# Redesigning a minibinder against dihydrofolate reductase

The surface this binder covers is a stretch of β-sheet and its flanking loops on a dihydrofolate reductase from Actinomycetaceae. It offers exposed aromatic rings, accessible backbone groups and several arginines. The binder has 90 residues and meets this surface mainly with its second and third helices and its second strand.

Target sequence: MLGMIWAQGHERAIGRGGAMAWHLPEDMRFFRRMTTGHPVIMGRRTWESLDERYRPLPGRTNIVLTRDESFSSDDALVARSLDKAIALGEEAAGEGLVWIVGGAQLYEAAMKKADGVVVTDIDIDVPDADAFAPAIPFNWEPVGTEPFRGWHVAENGMRFRVSAYRRRRSGFVPGDLAAALSELPL

Starting binder sequence: DKPFKIVTFSTFKEFLDYYRNELLKPRYTKEQMEYILETIKEMKKEGESIDEILMVANLYLRNVPYKKYSVELFFDKEKGLIVAEIFKLR

A model of the two together, with the target as the first chain:
């Protein structure tokens, strides 16, 4: 099963100048808890943006999608097409979930193949944003939100909330969103 | 922060008609609104609570393109009405 996960500001902004335009540790913890134990697929730019101390992302099979024939890594599987990246992810996951974790071009390309999405909405303007999440198709089914109503308020005062949507009849289950956002250990 | 406007409705269909006519840009098709309405009708037929139904409606509305405003829906149990809190987009 193929899922996509991202965080966005207003107007679906996900990046500015090759970087995230916010600092939200609660969302970083949520991302880790949602993805740990699952294969992750990312573009090369996203791979290179990871802190070298945490590249590859720990506890996850990392798959880098790139057309660059000269790119290789001892720490990740490399795919030259989206279909190959998905096949590698499914092989590693078995019956489990595979996550697409960015960037913008990969989310857009994978939308037709994804079974569901998990989105963090951050209540912030991102002036000069240059990377955007795709629109979720209107016939996808909402399957969860945390909090149930309104917003969480982070330690730094930022408001955020998570939502899950699935392709109709895909059977996508996002997991326990509240547990993944909890400050309690898993 | 504070809602720009608060409006109440007796039925979800009344809200959705208001939303389509007042809170969307004019170049809009009605397909998404009809899809949302049919989904909500199915949930009601299956016995889902009003709170769960409005939570699902809120998630659909977060994803609607061409909005003029954002909306948060909830049920006022004392009045027996759907409340729409309407917020200006920036």
């Amino acid at each position: 099963m193929l899922g996509m996960i991202w965080a966005q500001g207003h107007e679906r902004a996900i990046g500015r100048g090759g970087a995230m335009a916010w600092h939200l540790p609660e969302d970083m913890r949520f991302f880790r808890r949602m993805t740990t134990g699952h294969p992750v697929i990312m573009g090369r730019r996203t791979w290179e943006s990871l802190d070298e101390r945490y590249r590859p992302l720990p506890g996850r099979t990392n798959i880098v999608l790139t057309r660059d024939e000269s790119f290789s890594s001892d720490d990740a599987l490399v795919a030259r097409s989206l279909d190959k990246a998905i096949a590698l992810g499914e092989e590693a996951a078995g019956e489990g979930l595979v996550w697409i974790v960015g960037g913008a071009q990969l989310y857009e390309a994978a939308m037709k193949k994804a079974d569901g999405v998990v989105v963090t909405d951050i209540d912030i303007d991102v002036p000069d944003a240059d990377a955007f999440a795709p629109a979720i198709p209107f016939n996808w089914e909402p399957v969860g939100t945390e909090p149930f109503r309104g917003w969480h308020v982070a330690e730094n005062g930022m408001r955020f909330r998570v939502s899950a949507y699935r392709r109709r009849r895909s059977g996508f289950v996002p997991g326990d969103l509240a547990a993944a956002l909890s400050e309690l250990p898993l | 922060d504070k809602p720009f406007k608060i409006v109440t409705f007796s039925t979800f269909k009344e809200f959705l008609d208001y939303y389509r006519n007042e809170l969307l840009k004019p170049r809009y098709t009605k397909e998404q609104m009809e899809y949302i309405l049919e989904t909500i009708k199915e949930m009601k037929k299956e016995g889902e609570s009003i709170d769960e139904i409005l939570m699902v409606a809120n998630l659909y509305l977060r994803n609607v393109p061409y909005k003029k405003y954002s909306v948060e829906l909830f049920f006022d149990k004392e009045k027996g009405l759907i409340v729409a809190e309407i917020f200006k987009l920036r």

All structures and outcomes here are model predictions, untested by experiment. Each mutant is built from, and compared with, the working design, meaning the best design up to that point.

## Leu89→Arg

According to the prediction, Leu89→Arg binds the target better than the starting design. Leucine, in the binder's terminal loop, has no lasting contact with the target, whereas arginine forms a salt bridge with target Glu11. That charge pairing probably accounts for the gain, and the substitution is kept.

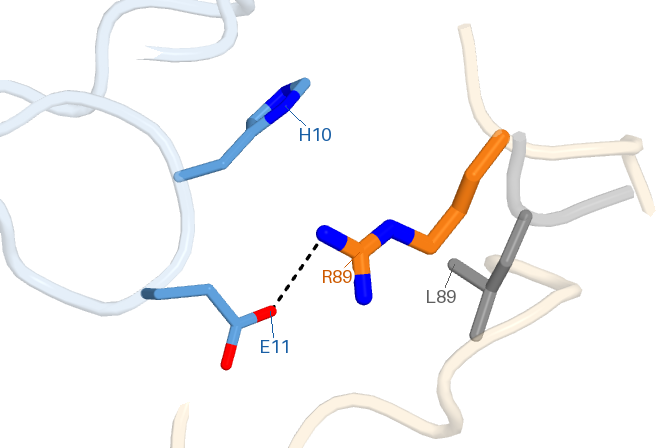
Leu89→Arg near target His10 and Glu11, with the old side chain gray, the new one orange and target residues blue. Throughout, dashed lines are the polar contacts of just the one model drawn; the discussion ignores those that don't recur across predictions.

## Glu52→Arg

Added on its own, Glu52→Arg may well tighten the working design's predicted binding. Glutamate at this third-helix position has no regular partner, but arginine hydrogen-bonds to the backbone of target Val143. The bond seems to outweigh any repulsion from nearby target Arg166. Arg52 joins Arg89 in the working design.

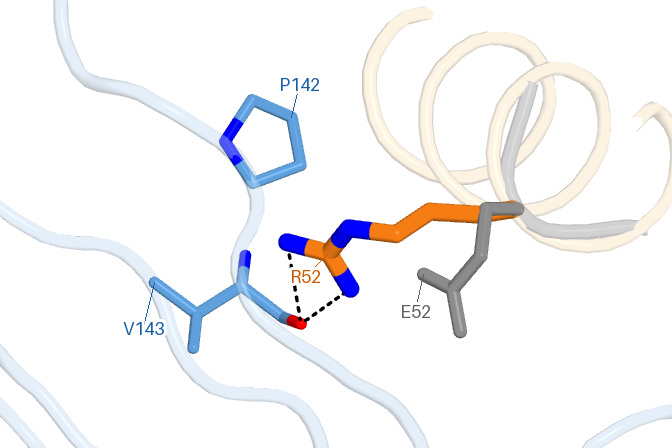
Glu52→Arg beside target Pro142 and Val143.

## Asp1→Met

The computed effect of Asp1→Met on binding is detrimental. The binder's first residue gives up a salt bridge with target Arg159, and uncharged methionine only grazes that residue and target Asp123. Binder Arg52 and Asn63 also lose their hydrogen bonds to the target backbone. Asp1 stays.

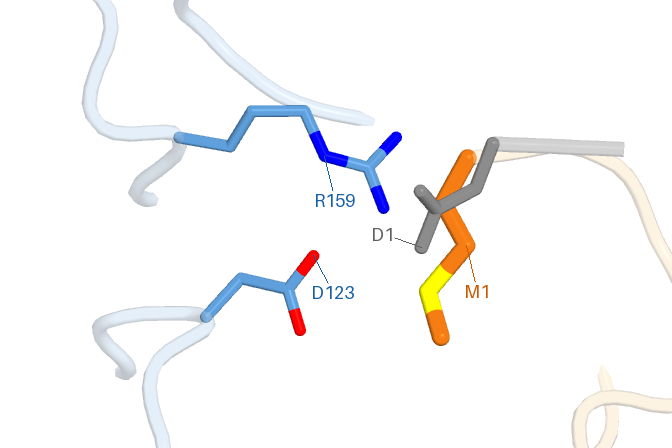
Asp1→Met with target Asp123 and Arg159.

## Glu72→Trp

For Glu72→Trp, we'd expect weaker binding than the working design's. From the binder's second strand, glutamate makes a salt bridge with target Arg161 and a hydrogen bond to the backbone of Gly150. Tryptophan instead lies against target Arg149, Gly150, Trp151 and Arg161. This packing apparently cannot repay the lost polar bonds, so the mutant is dropped.

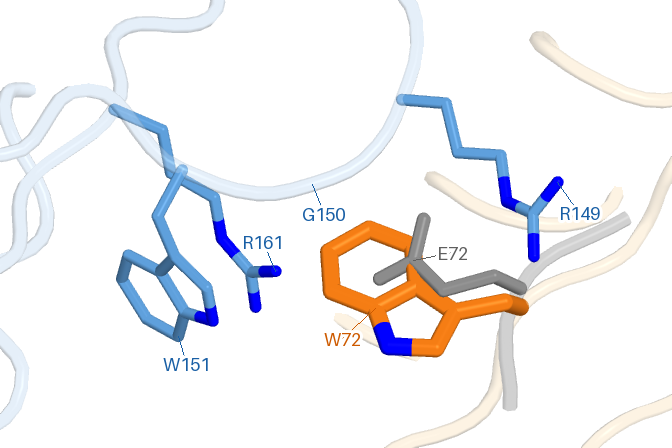
Glu72→Trp among target Arg149, Gly150, Trp151 and Arg161.

## Tyr35→Thr/Glu72→Trp

The modelled complex with Tyr35→Thr/Glu72→Trp is likely far looser than with the working design. Tyr35, in the binder's second helix, rests against target Phe138 and Asn139 and hydrogen-bonds to Arg168 and the Asn139 backbone. Threonine keeps only the Phe138 contact. Trp72 again trades polar bonds for packing, here with target Phe148 and Arg149. The drop exceeds that for Trp72 alone, suggesting that both substitutions cost something. Neither is kept.

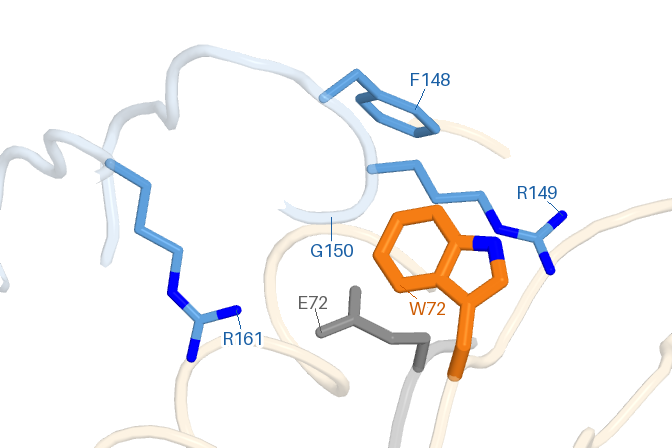
The pair's Glu72→Trp substitution with target Phe148, Arg149, Gly150 and Arg161.

## Glu72→Arg

Predicted affinity for Glu72→Arg falls sharply. The bonds to target Gly150 and Arg161 vanish, and the new side chain merely brushes Arg149, which switches its salt bridge from binder Glu85 to Asp51. A positive charge is probably repelled by these target arginines, which would explain why it fares worse than neutral tryptophan. The mutant is discarded.

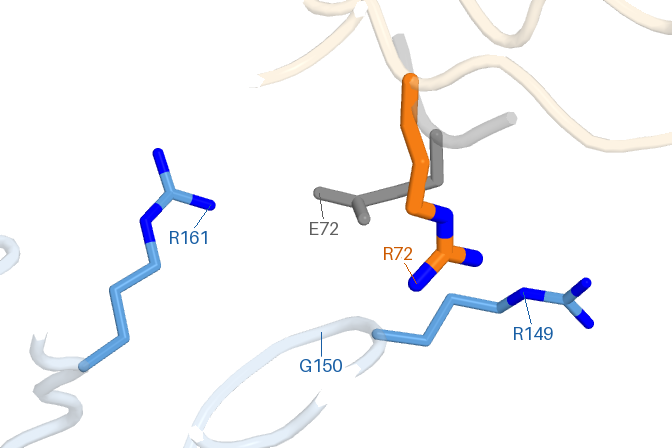
Glu72→Arg near target Arg149, Gly150 and Arg161.

## Asn63→Val

The prediction has Asn63→Val binding far worse than the working design. Asparagine, in the binder's third helix, hydrogen-bonds to the backbone of target Ile136. Valine touches target Ile136 and Tyr165, but its side chain cannot form that bond, possibly leaving a backbone group unpartnered. Asn63 stays.

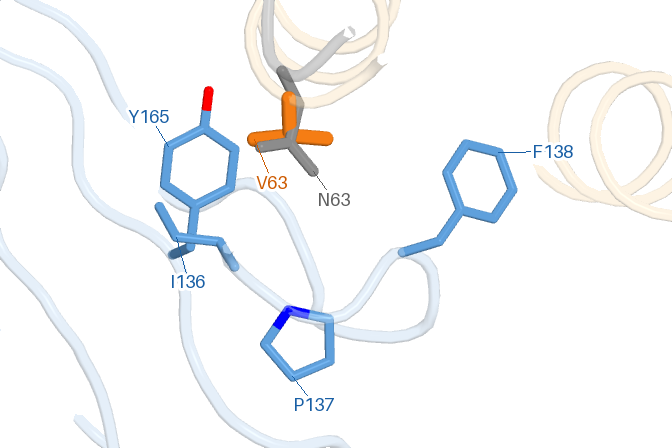
Asn63→Val with target Ile136, Pro137, Phe138 and Tyr165.

## Gln32→Glu

Taken alone, the Gln32→Glu mutant may well bind as tightly as the working design, by the model's estimate. Both side chains lean from the second helix onto target Phe138. They are similar in shape, and this contact seems indifferent to the added charge. Gln32 is retained.

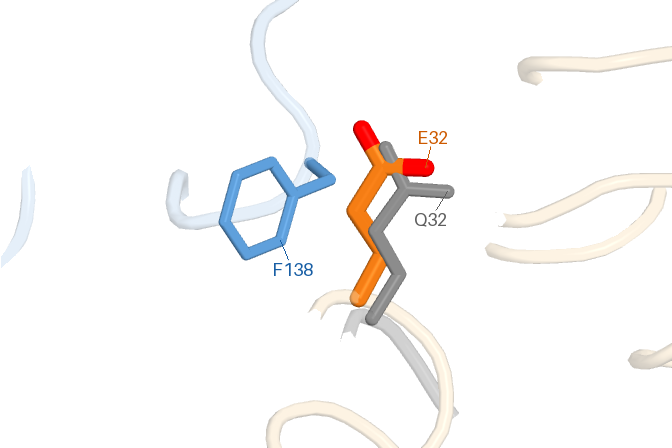
Gln32→Glu against target Phe138.

## Asn63→Gln

Asn63→Gln has an unfavorable effect on predicted binding, though less so than valine. Glutamine keeps the amide and contacts target Ile136 and Tyr165, yet the hydrogen bond to the Ile136 backbone is lost. Its extra methylene probably puts the amide out of position. The substitution is not adopted.

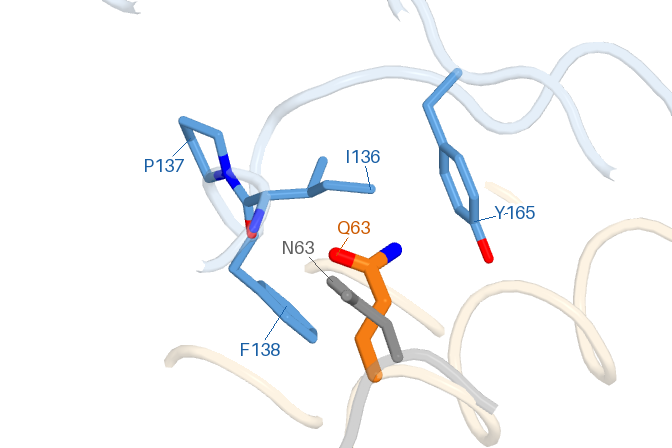
Asn63→Gln beside target Ile136, Pro137, Phe138 and Tyr165.

## Asn63→Phe

With Asn63→Phe, we'd expect much weaker binding than the working design's. The ring meets target Ile136, Phe138 and Tyr165, but the backbone hydrogen bond goes, as do the links from binder Glu72 to target Gly150 and binder Glu85 to target Arg149. As with valine and glutamine, extra packing appears a poor exchange for a well-placed bond. Asn63 remains.

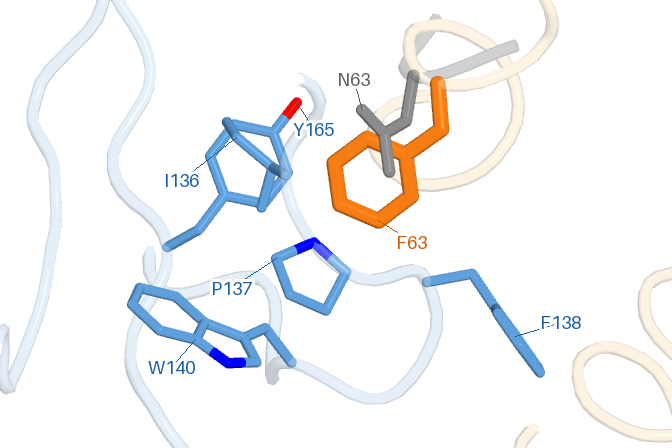
Asn63→Phe among target Ile136, Phe138, Trp140 and Tyr165.

## Tyr35→Glu

The predicted complex bearing Tyr35→Glu is likely much looser than the working design's. Glutamate hardly reaches target Phe138 and loses tyrosine's hydrogen bonds to Asn139 and Arg168. Although an acid could in principle pair with that arginine, no salt bridge appears. Tyr35 is kept.

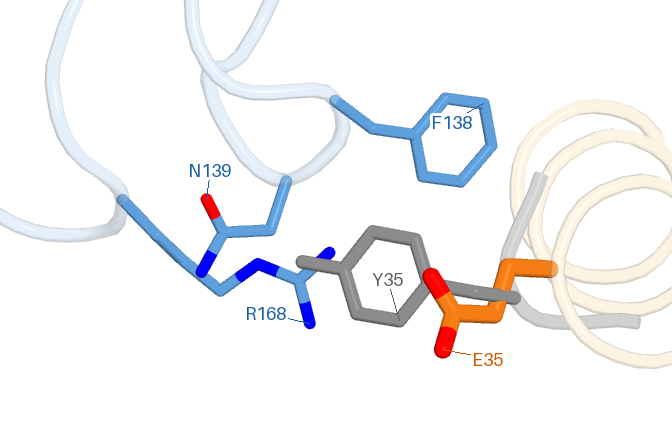
Tyr35→Glu with target Phe138, Asn139 and Arg168.

## Tyr35→Thr

Predicted affinity for Tyr35→Thr goes down, showing that this half of the earlier pair has a cost of its own. Threonine still sits against target Phe138, which may be why it does less harm than glutamate, but it seems too short to reach Asn139 or Arg168. The working design is unchanged.

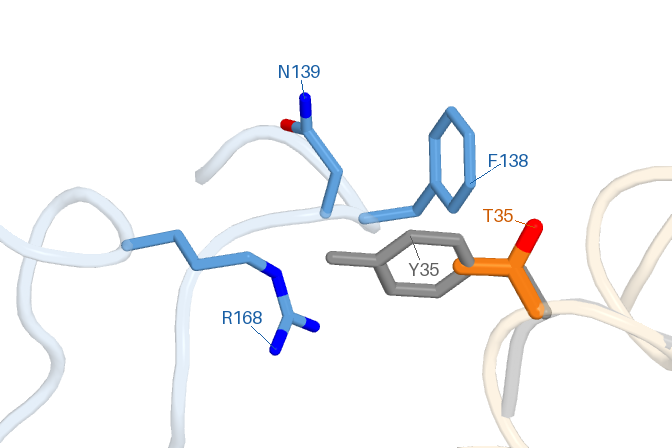
Tyr35→Thr near target Phe138, Asn139 and Arg168.

## Leu59→Ala/Phe74→Glu

According to the prediction, Leu59→Ala/Phe74→Glu binds far worse than the working design. Before the change, third-helix Leu59 nestles among target Pro142, Gly144, Thr145 and Tyr165, while second-strand Phe74 lies against target Arg149. The mutant cannot be placed reliably on the target, so its contacts are unknown. Lost hydrophobic packing is a plausible cause, but neither substitution can be singled out. Both are dropped.

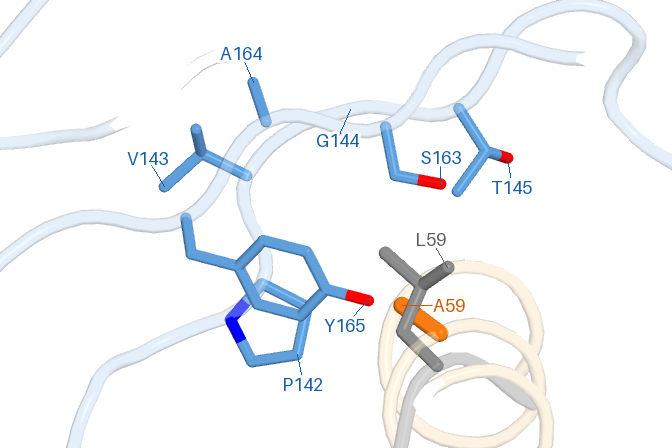
The pair's Leu59→Ala substitution with target Pro142, Gly144, Thr145 and Tyr165.

## Val56→Ala/Glu72→Asp

Taken together, Val56→Ala/Glu72→Asp may well give tighter modelled binding than the working design. In the third helix, alanine preserves valine's contact with target Pro142. Aspartate keeps the salt bridge to target Arg161, loses the Gly150 hydrogen bond and gains contact with Arg149. Elsewhere, binder Leu59 and Arg62 engage target Ser163, and binder Arg89 regains its bridge to target Glu11. The shorter side chains may let the binder settle closer, though their separate contributions are unknown. Both are carried forward.

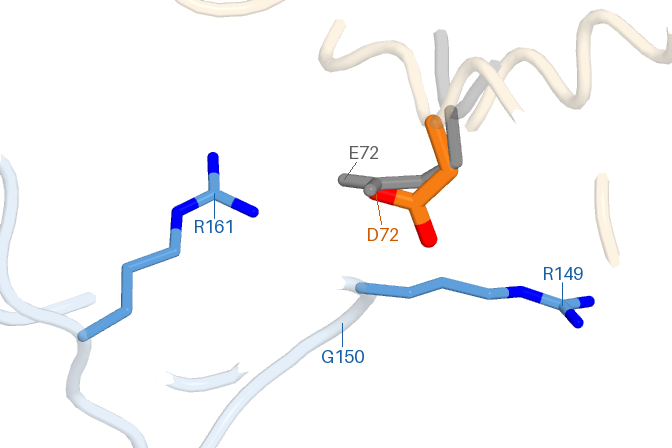
The pair's Glu72→Asp substitution with target Arg149, Gly150 and Arg161.

## Asp1→Met on the updated design

In this background, the computed effect of Asp1→Met on binding is strongly detrimental. Methionine now rests against target Arg159 but cannot replace the salt bridge, and binder Arg52 again loses its bond to target Val143. Charge seems to be what counts here, although the contacts do not clearly explain the larger penalty. Asp1 stays.

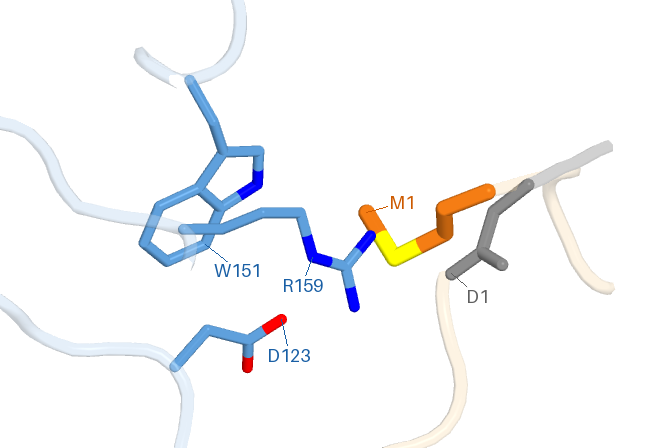
Asp1→Met beside target Asp123, Trp151 and Arg159.

## Tyr66→Phe

For Tyr66→Phe, we'd expect binding on par with the working design's. Neither ring holds a persistent target contact from this binder loop, so removing the hydroxyl presumably costs the interface nothing. Tyr66 is retained.

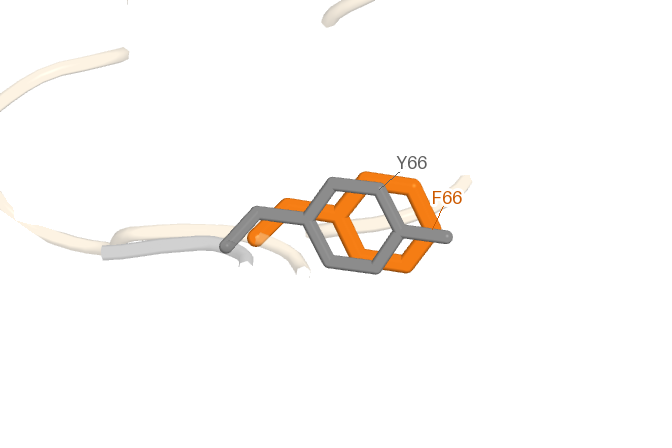
Tyr66→Phe, with no target residue near enough to show.

## Arg62→Glu

With Arg62→Glu, the modelled complex is likely far looser than with the working design. Third-helix Arg62 hydrogen-bonds to target Thr145 and Ser163 while lying against Arg161, despite their like charges. Glutamate forms a salt bridge with that target arginine but loses both hydrogen bonds, which appear to be worth more than the charge match. Arg62 is kept.

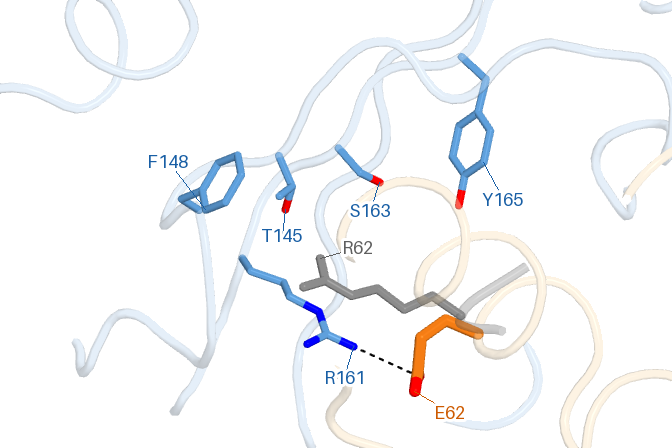
Arg62→Glu among target Thr145, Phe148, Arg161, Ser163 and Tyr165.

## Glu46→Asn

Predicted affinity for Glu46→Asn stays about the same. Neither side chain at this second-helix position engages the target consistently, which fits the neutral result. The substitution is not carried forward.

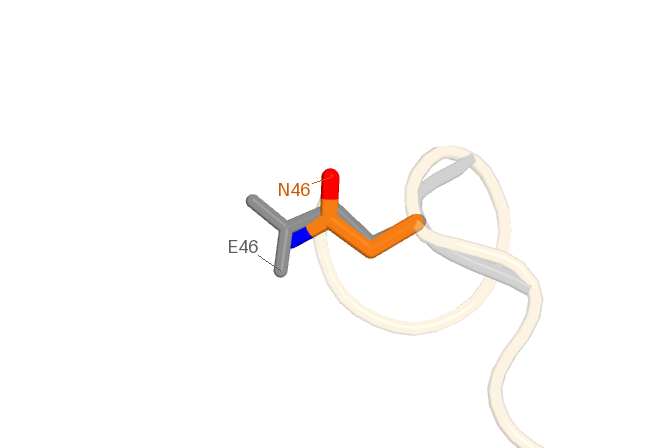
Glu46→Asn, with no target residue within drawing range.

## The final design

The best design overall carries Glu52→Arg/Val56→Ala/Glu72→Asp/Leu89→Arg. It is predicted to bind far better than the starting design, and its interface is modelled with confidence.

Final binder sequence: DKPFKIVTFSTFKEFLDYYRNELLKPRYTKEQMEYILETIKEMKKEGESIDRILMAANLYLRNVPYKKYSVDLFFDKEKGLIVAEIFKRR

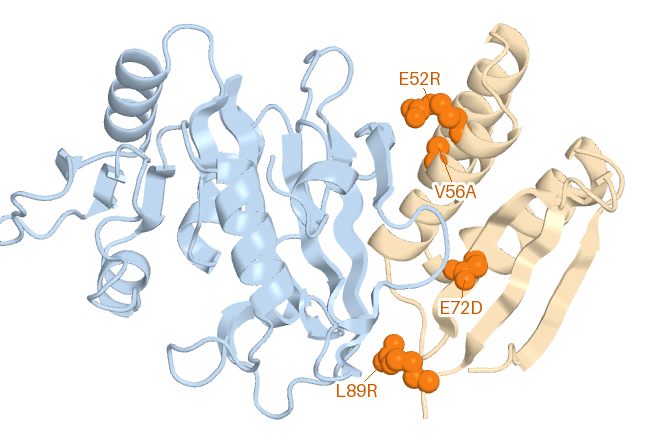
The whole final complex, with the target pale blue, the binder pale orange and the substituted side chains as orange spheres.

## What this target wants from a binder

The predictions favor a third helix laid along the target's sheet, with binder Met55, Leu59 and Tyr60 providing hydrophobic cover around target Pro142, Phe148 and Tyr165. Alanine suffices at binder position 56, at least alongside Asp72.

Around this patch, they favor side chains of just the length needed for hydrogen bonding: binder Arg52 to the target's Val143 backbone, Asn63 to its Ile136 backbone, and Arg62 to its Thr145 and Ser163. At binder position 35, tyrosine supplies both a ring for target Phe138 and a hydrogen bond to Arg168.

Complementary charges are also preferred: acids at binder positions 1 and 72 for target Arg159 and Arg161, and arginine at 89 for target Glu11. Binder positions 32, 46 and 66 tolerate the mild changes tried.

The predictions argue against a positive charge at binder position 72, against removing Leu59 and Phe74 together, and against reversing Arg62's charge merely because a target arginine is close. Most consistently, they disfavor giving up a salt bridge or backbone hydrogen bond in return for more packing.